# Mutating a nanobody against an Actinomycetes regulator

The target is a protein called Regulator, from Actinomycetes.

Target sequence: MPPWEIPSDQLPPVAAVQKLLRALADPVRLEMVRRLAADPAGEAPCSDLYEGLNKSTATHHFKILVEAGAFRPVMVGPSRGHRLRRDALQEAAPGLLDALMGALARQD

Starting nanobody, numbered sequentially along the chain: QLQLVESGGGLVQAGGSMRLSCAASGTIKYNAVGWHRQAPGKQRELVAKITATYPYYDDSVKGRFTISRDNTKNTVYLQMNSLKVEDTAVYYCAARPSILTSDKYWGQGTQVTVSS

The two are predicted to dock like this:
Amino acid sequence: MPPWEIPSDQLPPVAAVQKLLRALADPVRLEMVRRLAADPAGEAPCSDLYEGLNKSTATHHFKILVEAGAFRPVMVGPSRGHRLRRDALQEAAPGLLDALMGALARQD
Amino acid sequence: QLQLVESGGGLVQAGGSMRLSCAASGTIKYNAVGWHRQAPGKQRELVAKITATYPYYDDSVKGRFTISRDNTKNTVYLQMNSLKVEDTAVYYCAARPSILTSDKYWGQGTQVTVSS
């Protein structure tokens, strides 16, 4: 089995704005982003992202977010997880992540 | 599913301090958690809320109350300083489990009584 983590030089670039917005607009994926954003390091184990989904459904969503350049697979301690690619998102879409998280916080 | 239990209430003299705790049955790291209060004959009002990132306070408690969280203990705290008689109320904690639902989980409440 290949390693869970992807080397930085093999990560997909942040997608063009239309594809990025499509990846973020799904309610399940938006909740996953919100959960990662809640962590100071921007990461969470996969178990914290399932939210009642089976693993194959969650893996589908993870793949979409990784391919859009929003997430990267990382190890969170002994567990598989994901990290928000904050710097890459800020470079490609300045202010987008903060605006989305701010809007969600108001709806809480 | 998620259960919240408040503790720490009681009787305190005006000018005093008290800390309330809201212990959750599971992780609340990802939840906005709010403290609300209800005085007799009045509507329940939001006192303070902590998101993953920022606290918010009602103007009536700003500067006197501090909300904080300890994610390792799944607990949210409300530190109440410079208490006034008008702070007397039942205090409830509430959390919204995710953006996928509008429902909130509520605790049972804890009584805070501030005597002059």

All structures and binding outcomes here are computed predictions, not laboratory measurements.

## Lys29Ser

The binder's Lys29, in CDR1, forms a salt bridge with target Asp39. What happens with serine in its place?

The mutant ranks lower than the starting design, which remains the current lead. Its pose is too uncertain to interpret, but a short, neutral serine cannot form that salt bridge, which may explain the drop.

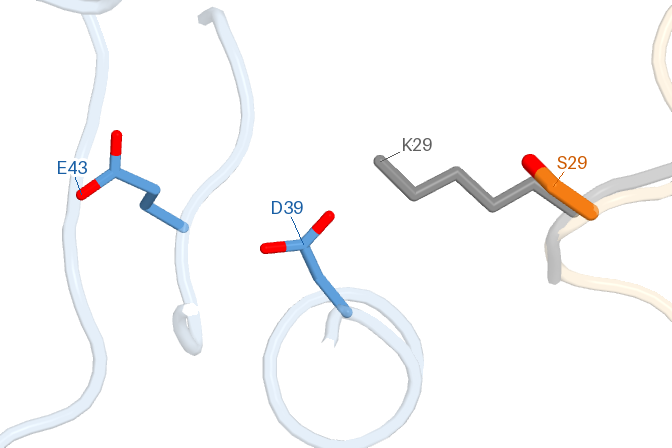
Lys29Ser beside target Asp39 and Glu43, with the old side chain gray, the new one orange and target residues blue. The close-ups each come from a single predicted structure, whose polar contacts are dashed; the discussion ignores those that don't recur across predictions.

## Leu100Met

In CDR3, the binder's Leu100 rests against target Pro27. How does methionine compare?

Computed binding is about the same, so leucine stays. The mutant cannot be placed reliably on the target, though one hydrophobic side chain may simply substitute for another of similar size.

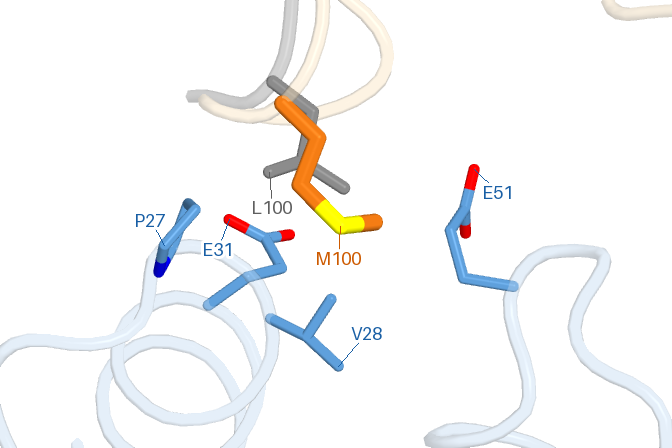
Leu100Met with target Pro27, Val28, Glu31 and Glu51.

## Ala32Gly

The binder's Ala32, in CDR1, lies against target Asp108. What does removing its methyl group do?

The ranking hardly moves, and alanine is kept. Glycine only grazes Asp108, suggesting that the original contact contributes little.

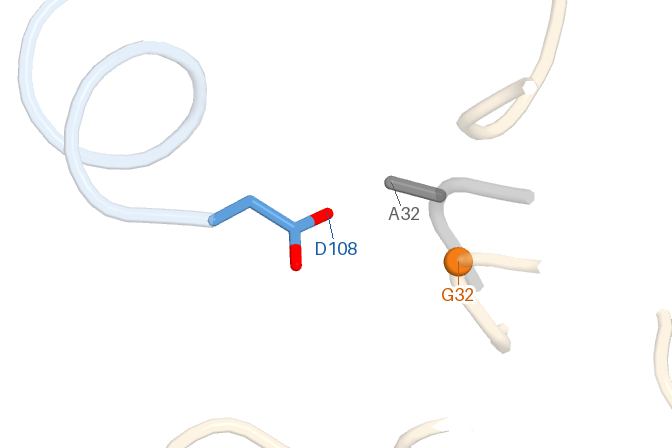
Ala32Gly beside target Asp108.

## Ser98Phe

Ser98, in the binder's CDR3, touches target Glu31. How does a phenylalanine ring fare here?

It underperforms in silico and is dropped. There is no dependable pose to show why, although the ring may be too bulky for this part of the loop.

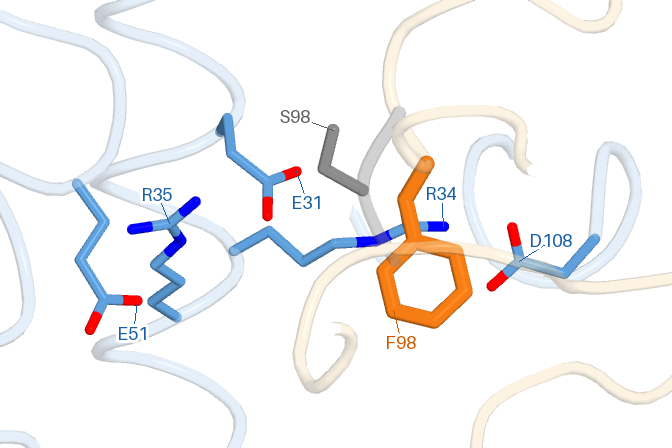
Ser98Phe among target Glu31, Arg34, Arg35, Glu51 and Asp108.

## Arg96Gln

The binder's Arg96, in CDR3, hydrogen-bonds to the backbone of target Gln107. What follows from swapping it for a shorter, neutral glutamine?

Computed binding goes up sharply, and this mutant becomes the current lead.

Gln96 has no consistent contact with the target, but the nanobody shifts position. Binder Lys49 now leans on target Ala105 and bonds to the backbone of Gln107 instead of Asp108. Binder Ala32 and Ser98 lose their packing against target Asp108 and Glu31, respectively. The gain probably comes from this new seating, which arginine's length or charge may have hindered. A residue can make a hydrogen bond and still be worth replacing.

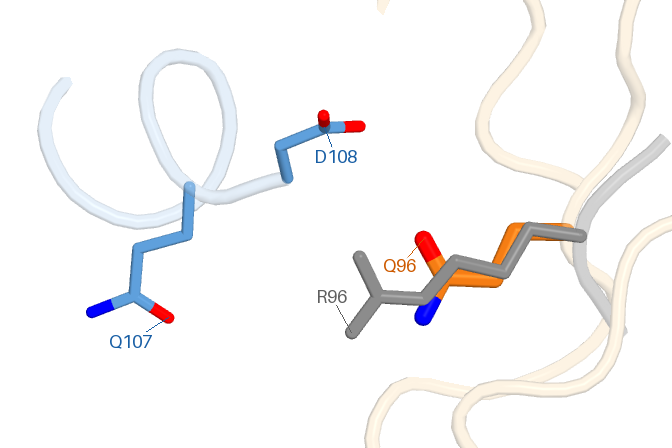
Arg96Gln with target Gln107 and Asp108.

## Thr51Asp

In the current lead, CDR2 residue Thr51 hydrogen-bonds to target Arg34 and touches target Ala105. What does aspartate's negative charge do here?

The mutant ranks far higher and takes over as the current lead, carrying both Arg96Gln and Thr51Asp.

Asp51 keeps the Ala105 contact, settles against Arg34 and forms a salt bridge with it. Turning a neutral hydrogen bond into a charge pair is the likely source of the gain. Elsewhere, binder Lys29 picks up a contact with target Ala38, while binder Ala52 loses one with target Ala37.

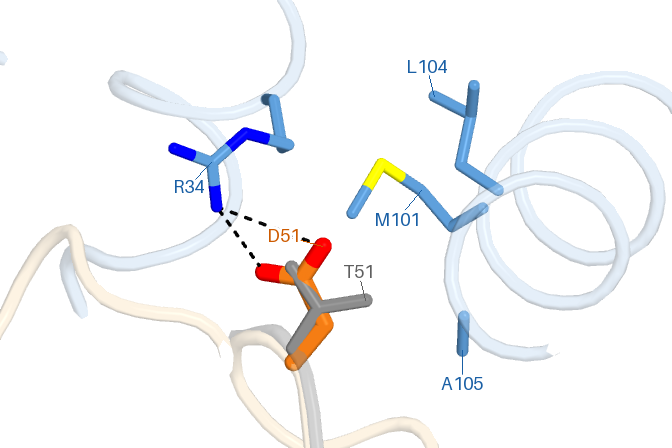
Thr51Asp with target Arg34, Met101, Leu104 and Ala105.

## Ile99Thr

The binder's Ile99, in CDR3, sits against target Leu30 and Glu31, and its backbone hydrogen-bonds to the latter. Does a smaller, polar threonine make a difference?

The two designs rank about level, so isoleucine stays. Thr99 keeps the backbone bond and adds a side-chain bond to Glu31, while binder Ser98 gains one to target Glu51. These polar contacts may offset the lost packing.

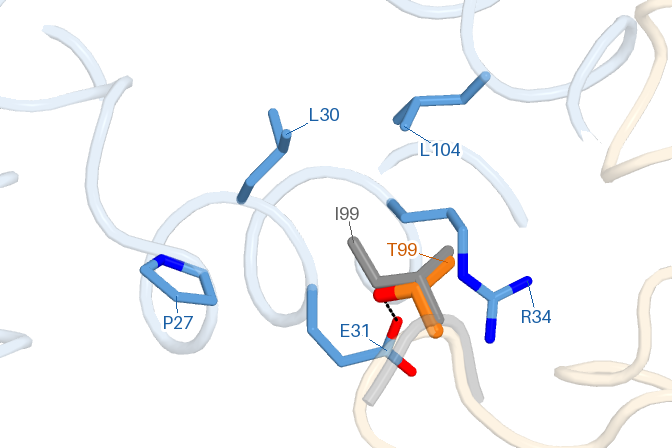
Ile99Thr among target Pro27, Leu30, Glu31, Arg34 and Leu104.

## Ala52Leu

Ala52, in the binder's CDR2, meets target Ala38. What happens when it grows into leucine?

Computed binding goes down, and alanine is retained. Leu52 reaches target Arg34, Ala37, Ala38 and Met101, and binder Tyr54 and Ile99 gain contacts too. However, binder Lys49 loses its packing against target Ala105, and binder Pro97 loses its backbone bond to Arg34. The extra bulk may displace interactions worth more than those it adds.

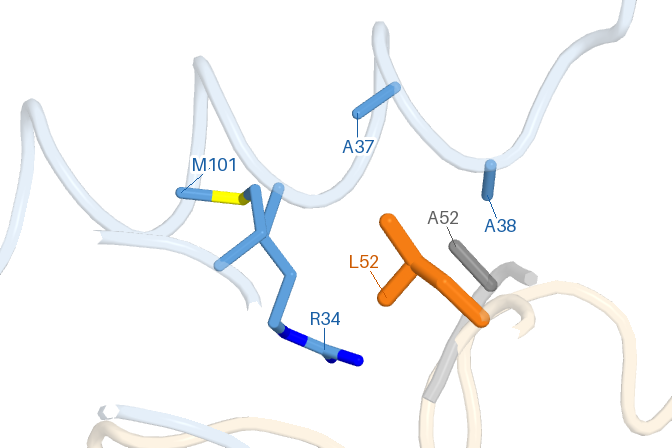
Ala52Leu with target Arg34, Ala37, Ala38 and Met101.

## Tyr30Glu

The binder's Tyr30, in CDR1, lies against target Arg35, Ala38 and Asp48. Its side chain hydrogen-bonds to Asp48, and its backbone to target Arg34. How does glutamate do in this setting?

It ranks below the current lead and is set aside. Glu30 keeps the backbone bond and forms a salt bridge with Arg35, but it also brings a negative charge close to Asp48. Losing tyrosine's contacts with Ala38 and Asp48 is the likely cost, perhaps compounded by repulsion.

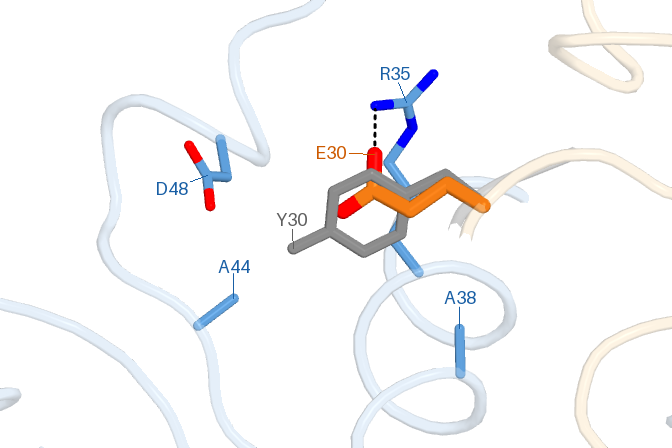
Tyr30Glu with target Arg35, Ala38, Ala44 and Asp48.

## Ser98His

In the current lead, Ser98 only brushes target Glu31, Arg34 and Arg35. What does histidine make of that space?

The mutant underperforms in silico, so serine stays. His98 touches and hydrogen-bonds to target Glu51, but binder Pro97 loses its backbone bonds to Arg34 and Arg35. Binder Ile99 also trades target Leu30 for Arg34 and Leu104. The larger side chain seems to gain its contact by unsettling its neighbours.

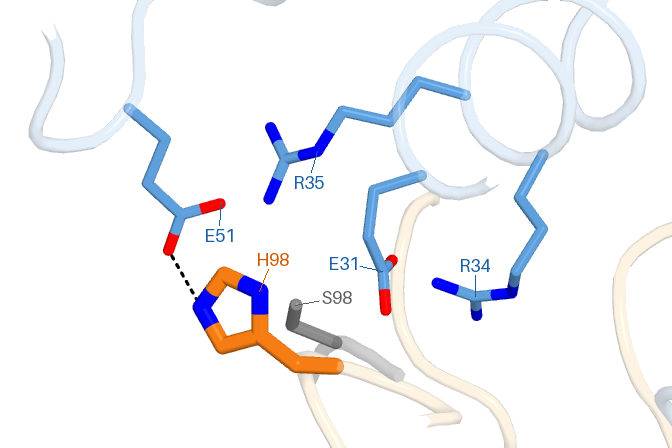
Ser98His among target Glu31, Arg34, Arg35 and Glu51.

## Ala32Arg

The binder's Ala32 now makes only glancing contact with target Arg34. What if it becomes a long, positive arginine?

Computed binding is essentially unchanged, and the mutation is not kept. Arg32 bonds to the backbones of target Leu104 and Gln107, but lies against the similarly charged Arg34. Binder Lys49 replaces binder Lys104 as the salt-bridge partner of target Asp108, and binder Pro97 loses its bond to Arg34. The gains and losses appear to cancel.

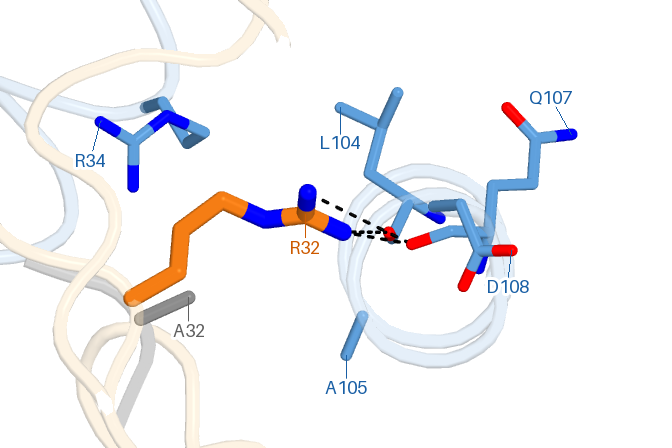
Ala32Arg with target Arg34, Leu104, Ala105, Gln107 and Asp108.

## Tyr56Ala

Tyr56, in the binder's CDR2, rests on target Ala105 and Arg106. What is the effect of trimming it to alanine?

The mutant ranks alongside the current lead, which stays in place. Ala56 still touches both target residues, so the ring seems to add little.

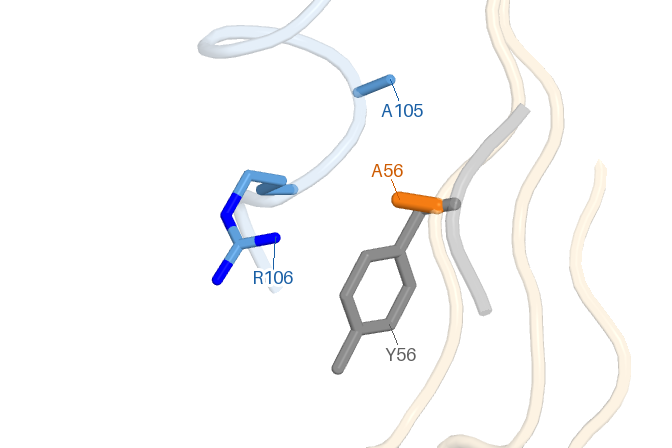
Tyr56Ala beside target Ala105 and Arg106.

## Tyr56Met

What if the binder's Tyr56, with its contacts to target Ala105 and Arg106, becomes a flexible methionine instead?

Predicted binding holds about steady, and tyrosine is retained. Met56 keeps only the Arg106 contact. Together with the alanine mutant, this points to a tolerant position.

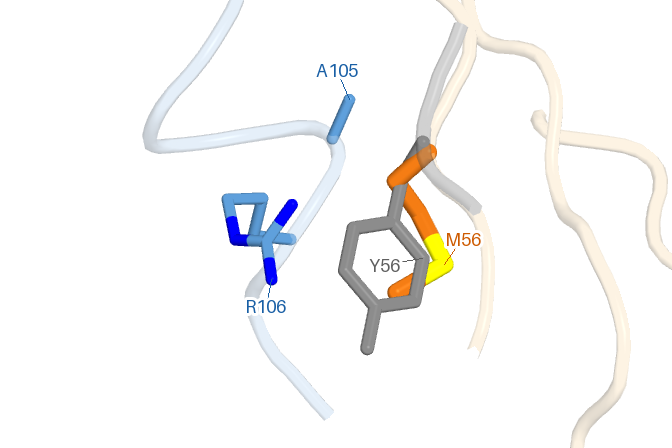
Tyr56Met beside target Ala105 and Arg106.

## Tyr30Pro

The binder's Tyr30 engages target Arg35, Ala38 and Asp48 through its side chain, and Arg34 through its backbone. How does a rigid proline compare?

Computed binding falls, so tyrosine stays. Pro30 preserves only the backbone bond to Arg34. As with glutamate, the missing tyrosine contacts are the likely cause.

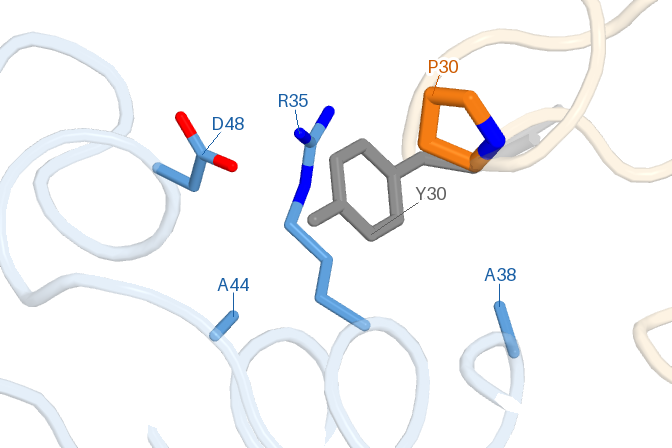
Tyr30Pro with target Arg35, Ala38, Ala44 and Asp48.

## Lys49Tyr

The binder's Lys49, in CDR2, leans on target Ala105 and hydrogen-bonds to the backbones of Ala105 and Gln107. What happens with tyrosine here?

This mutant ranks far lower and is discarded. Tyr49 makes neither bond and scarcely reaches Ala105. Backbone carbonyls are exposed where a helix ends, as the target's does here, and lysine's flexible, positive tip probably suits them much better than a stiff ring.

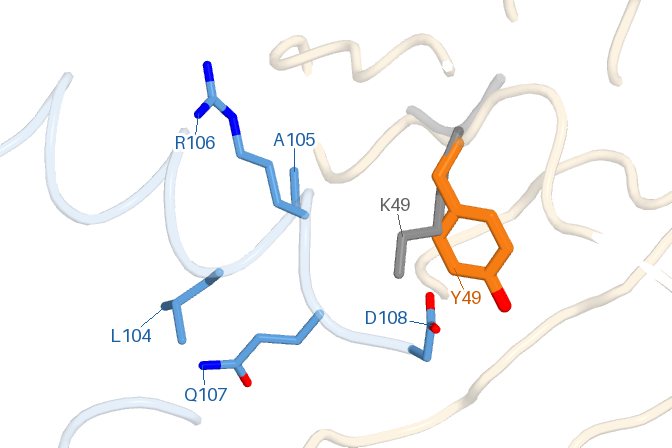
Lys49Tyr with target Leu104, Ala105, Arg106, Gln107 and Asp108.

## Ser98Glu

The binder's Ser98 sits just within reach of target Glu31, Arg34 and Arg35. How does a negative glutamate fare among these mixed charges?

It underperforms by a wide margin in silico, leaving the current lead unchanged. Glu98 ends up against Glu31, with no salt bridge to either arginine. Binder Pro97 loses its bond to Arg35, and binder Ile99 moves from target Leu30 and Glu31 to Arg34 and Leu104. Added bulk and a neighbouring like charge probably disturb the loop.

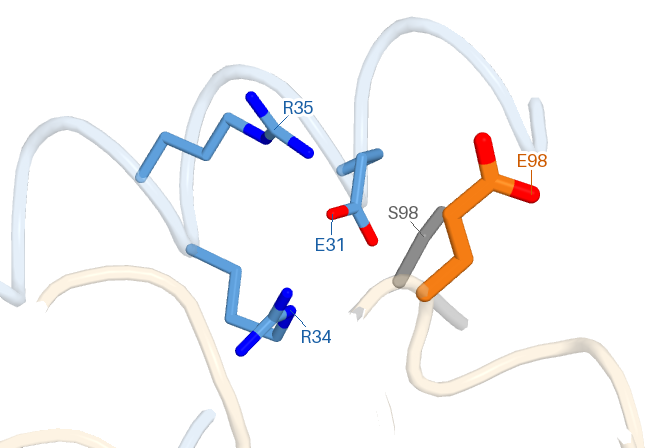
Ser98Glu among target Glu31, Arg34 and Arg35.

## Ala32Lys

The binder's Ala32 lies at the edge of contact with target Arg34. What does lysine bring?

There is little change in rank, and alanine stays. Lys32 bonds to the backbones of target Leu104 and Gln107 and touches Ala105. Meanwhile, binder Lys49 leaves Ala105 for target Arg106 and Asp108, and binder Pro97 loses its bond to Arg34. Like arginine, lysine seems to redistribute contacts without a net benefit.

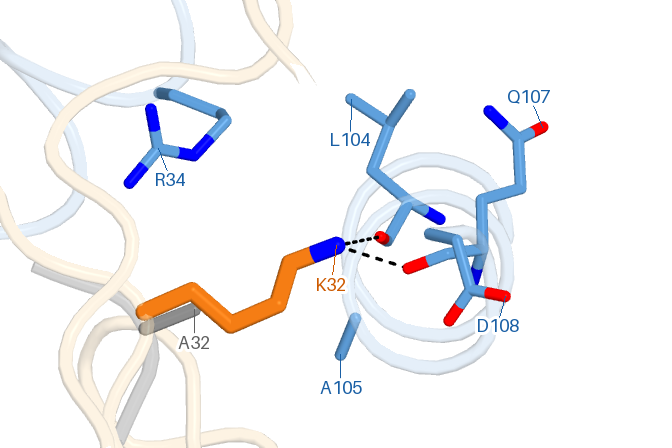
Ala32Lys with target Arg34, Leu104, Ala105, Gln107 and Asp108.

## Ser98Arg

What happens if the binder's Ser98, lightly touching target Glu31, Arg34 and Arg35, becomes a positive arginine?

Computed binding drops steeply, and serine is kept. Arg98 lies against Glu31 but also comes close to the positive Arg35. Binder Pro97 loses its backbone bonds to Arg34 and Arg35, and binder Ile99 loses target Leu30. Every larger residue tried here ranks lower, which suggests that size is a problem and that charge of either sign adds to it.

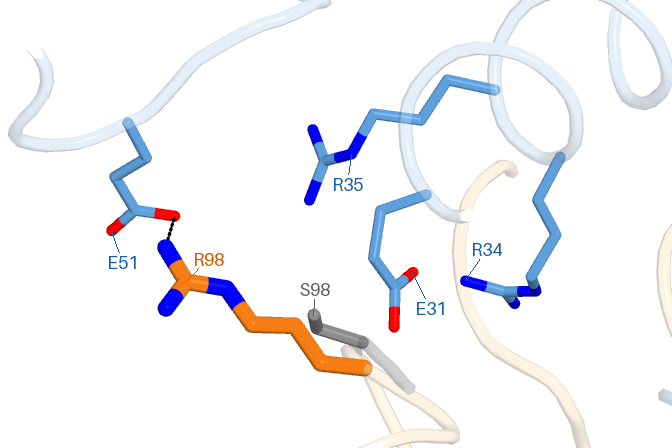
Ser98Arg among target Glu31, Arg34, Arg35 and Glu51.

## Tyr30Gln

The binder's Tyr30 spans target Arg35, Ala38 and Asp48, hydrogen-bonding to the last. How does glutamine, polar but uncharged, perform there?

It ranks lower and is not carried forward. Gln30 keeps the backbone bond to target Arg34 and both touches and bonds to Arg35, but loses Ala38 and Asp48. Since neutral replacements also fall short, repulsion is unlikely to be the whole explanation for the glutamate result.

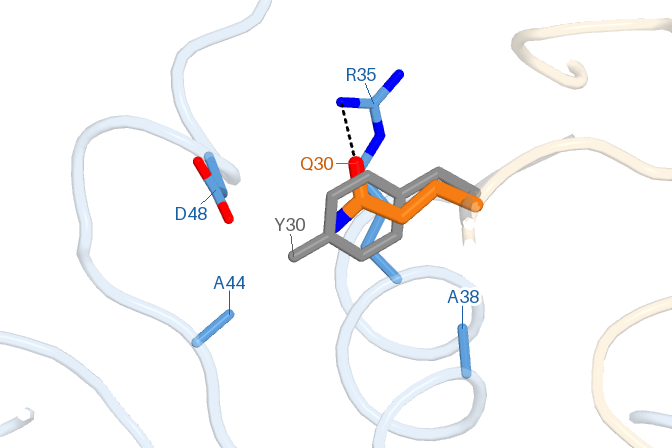
Tyr30Gln with target Arg35, Ala38, Ala44 and Asp48.

## The final design: Arg96Gln and Thr51Asp

The best design overall carries Arg96Gln and Thr51Asp. It ranks far above the starting nanobody, and its interface is predicted with confidence.

Final sequence: QLQLVESGGGLVQAGGSMRLSCAASGTIKYNAVGWHRQAPGKQRELVAKIDATYPYYDDSVKGRFTISRDNTKNTVYLQMNSLKVEDTAVYYCAAQPSILTSDKYWGQGTQVTVSS

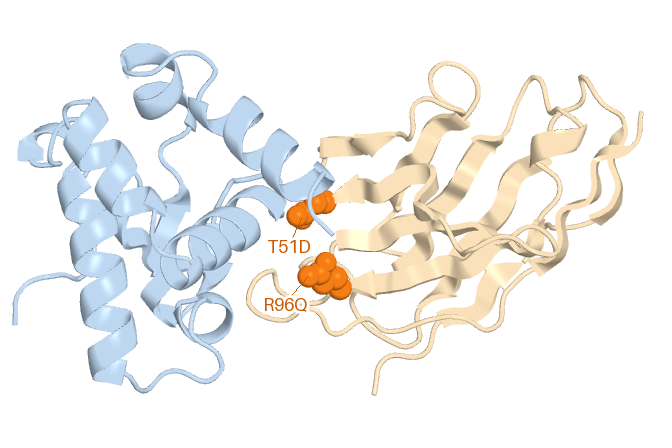
The whole final complex, with the target pale blue, the binder pale orange and the side chains of binder Asp51 and Gln96 as orange spheres.

## What this target wants from a binder

The predictions favor an aspartate at binder position 51, paired with target Arg34. They also favor glutamine over arginine at position 96, apparently because of how the whole nanobody then sits.

They favor keeping binder Lys49 to bond with the backbone at the end of the target's last helix, and binder Tyr30 to lie across target Arg35 and Ala38 while bonding to Asp48. Binder Lys29 supplies a positive partner for target Asp39. In CDR3, the backbone of Pro97 bonds to target Arg34 and Arg35, while Ile99 and Leu100 cover the target helix from Pro27 to Glu31.

Binder positions 32 and 56 tolerate varied side chains, and threonine at 99 or methionine at 100 makes little predicted difference. The things to avoid are extra bulk at position 52 and larger residues, especially charged ones, at position 98. There the predictions favor a small alanine and serine, respectively, probably because they leave the neighbouring backbone hydrogen bonds intact.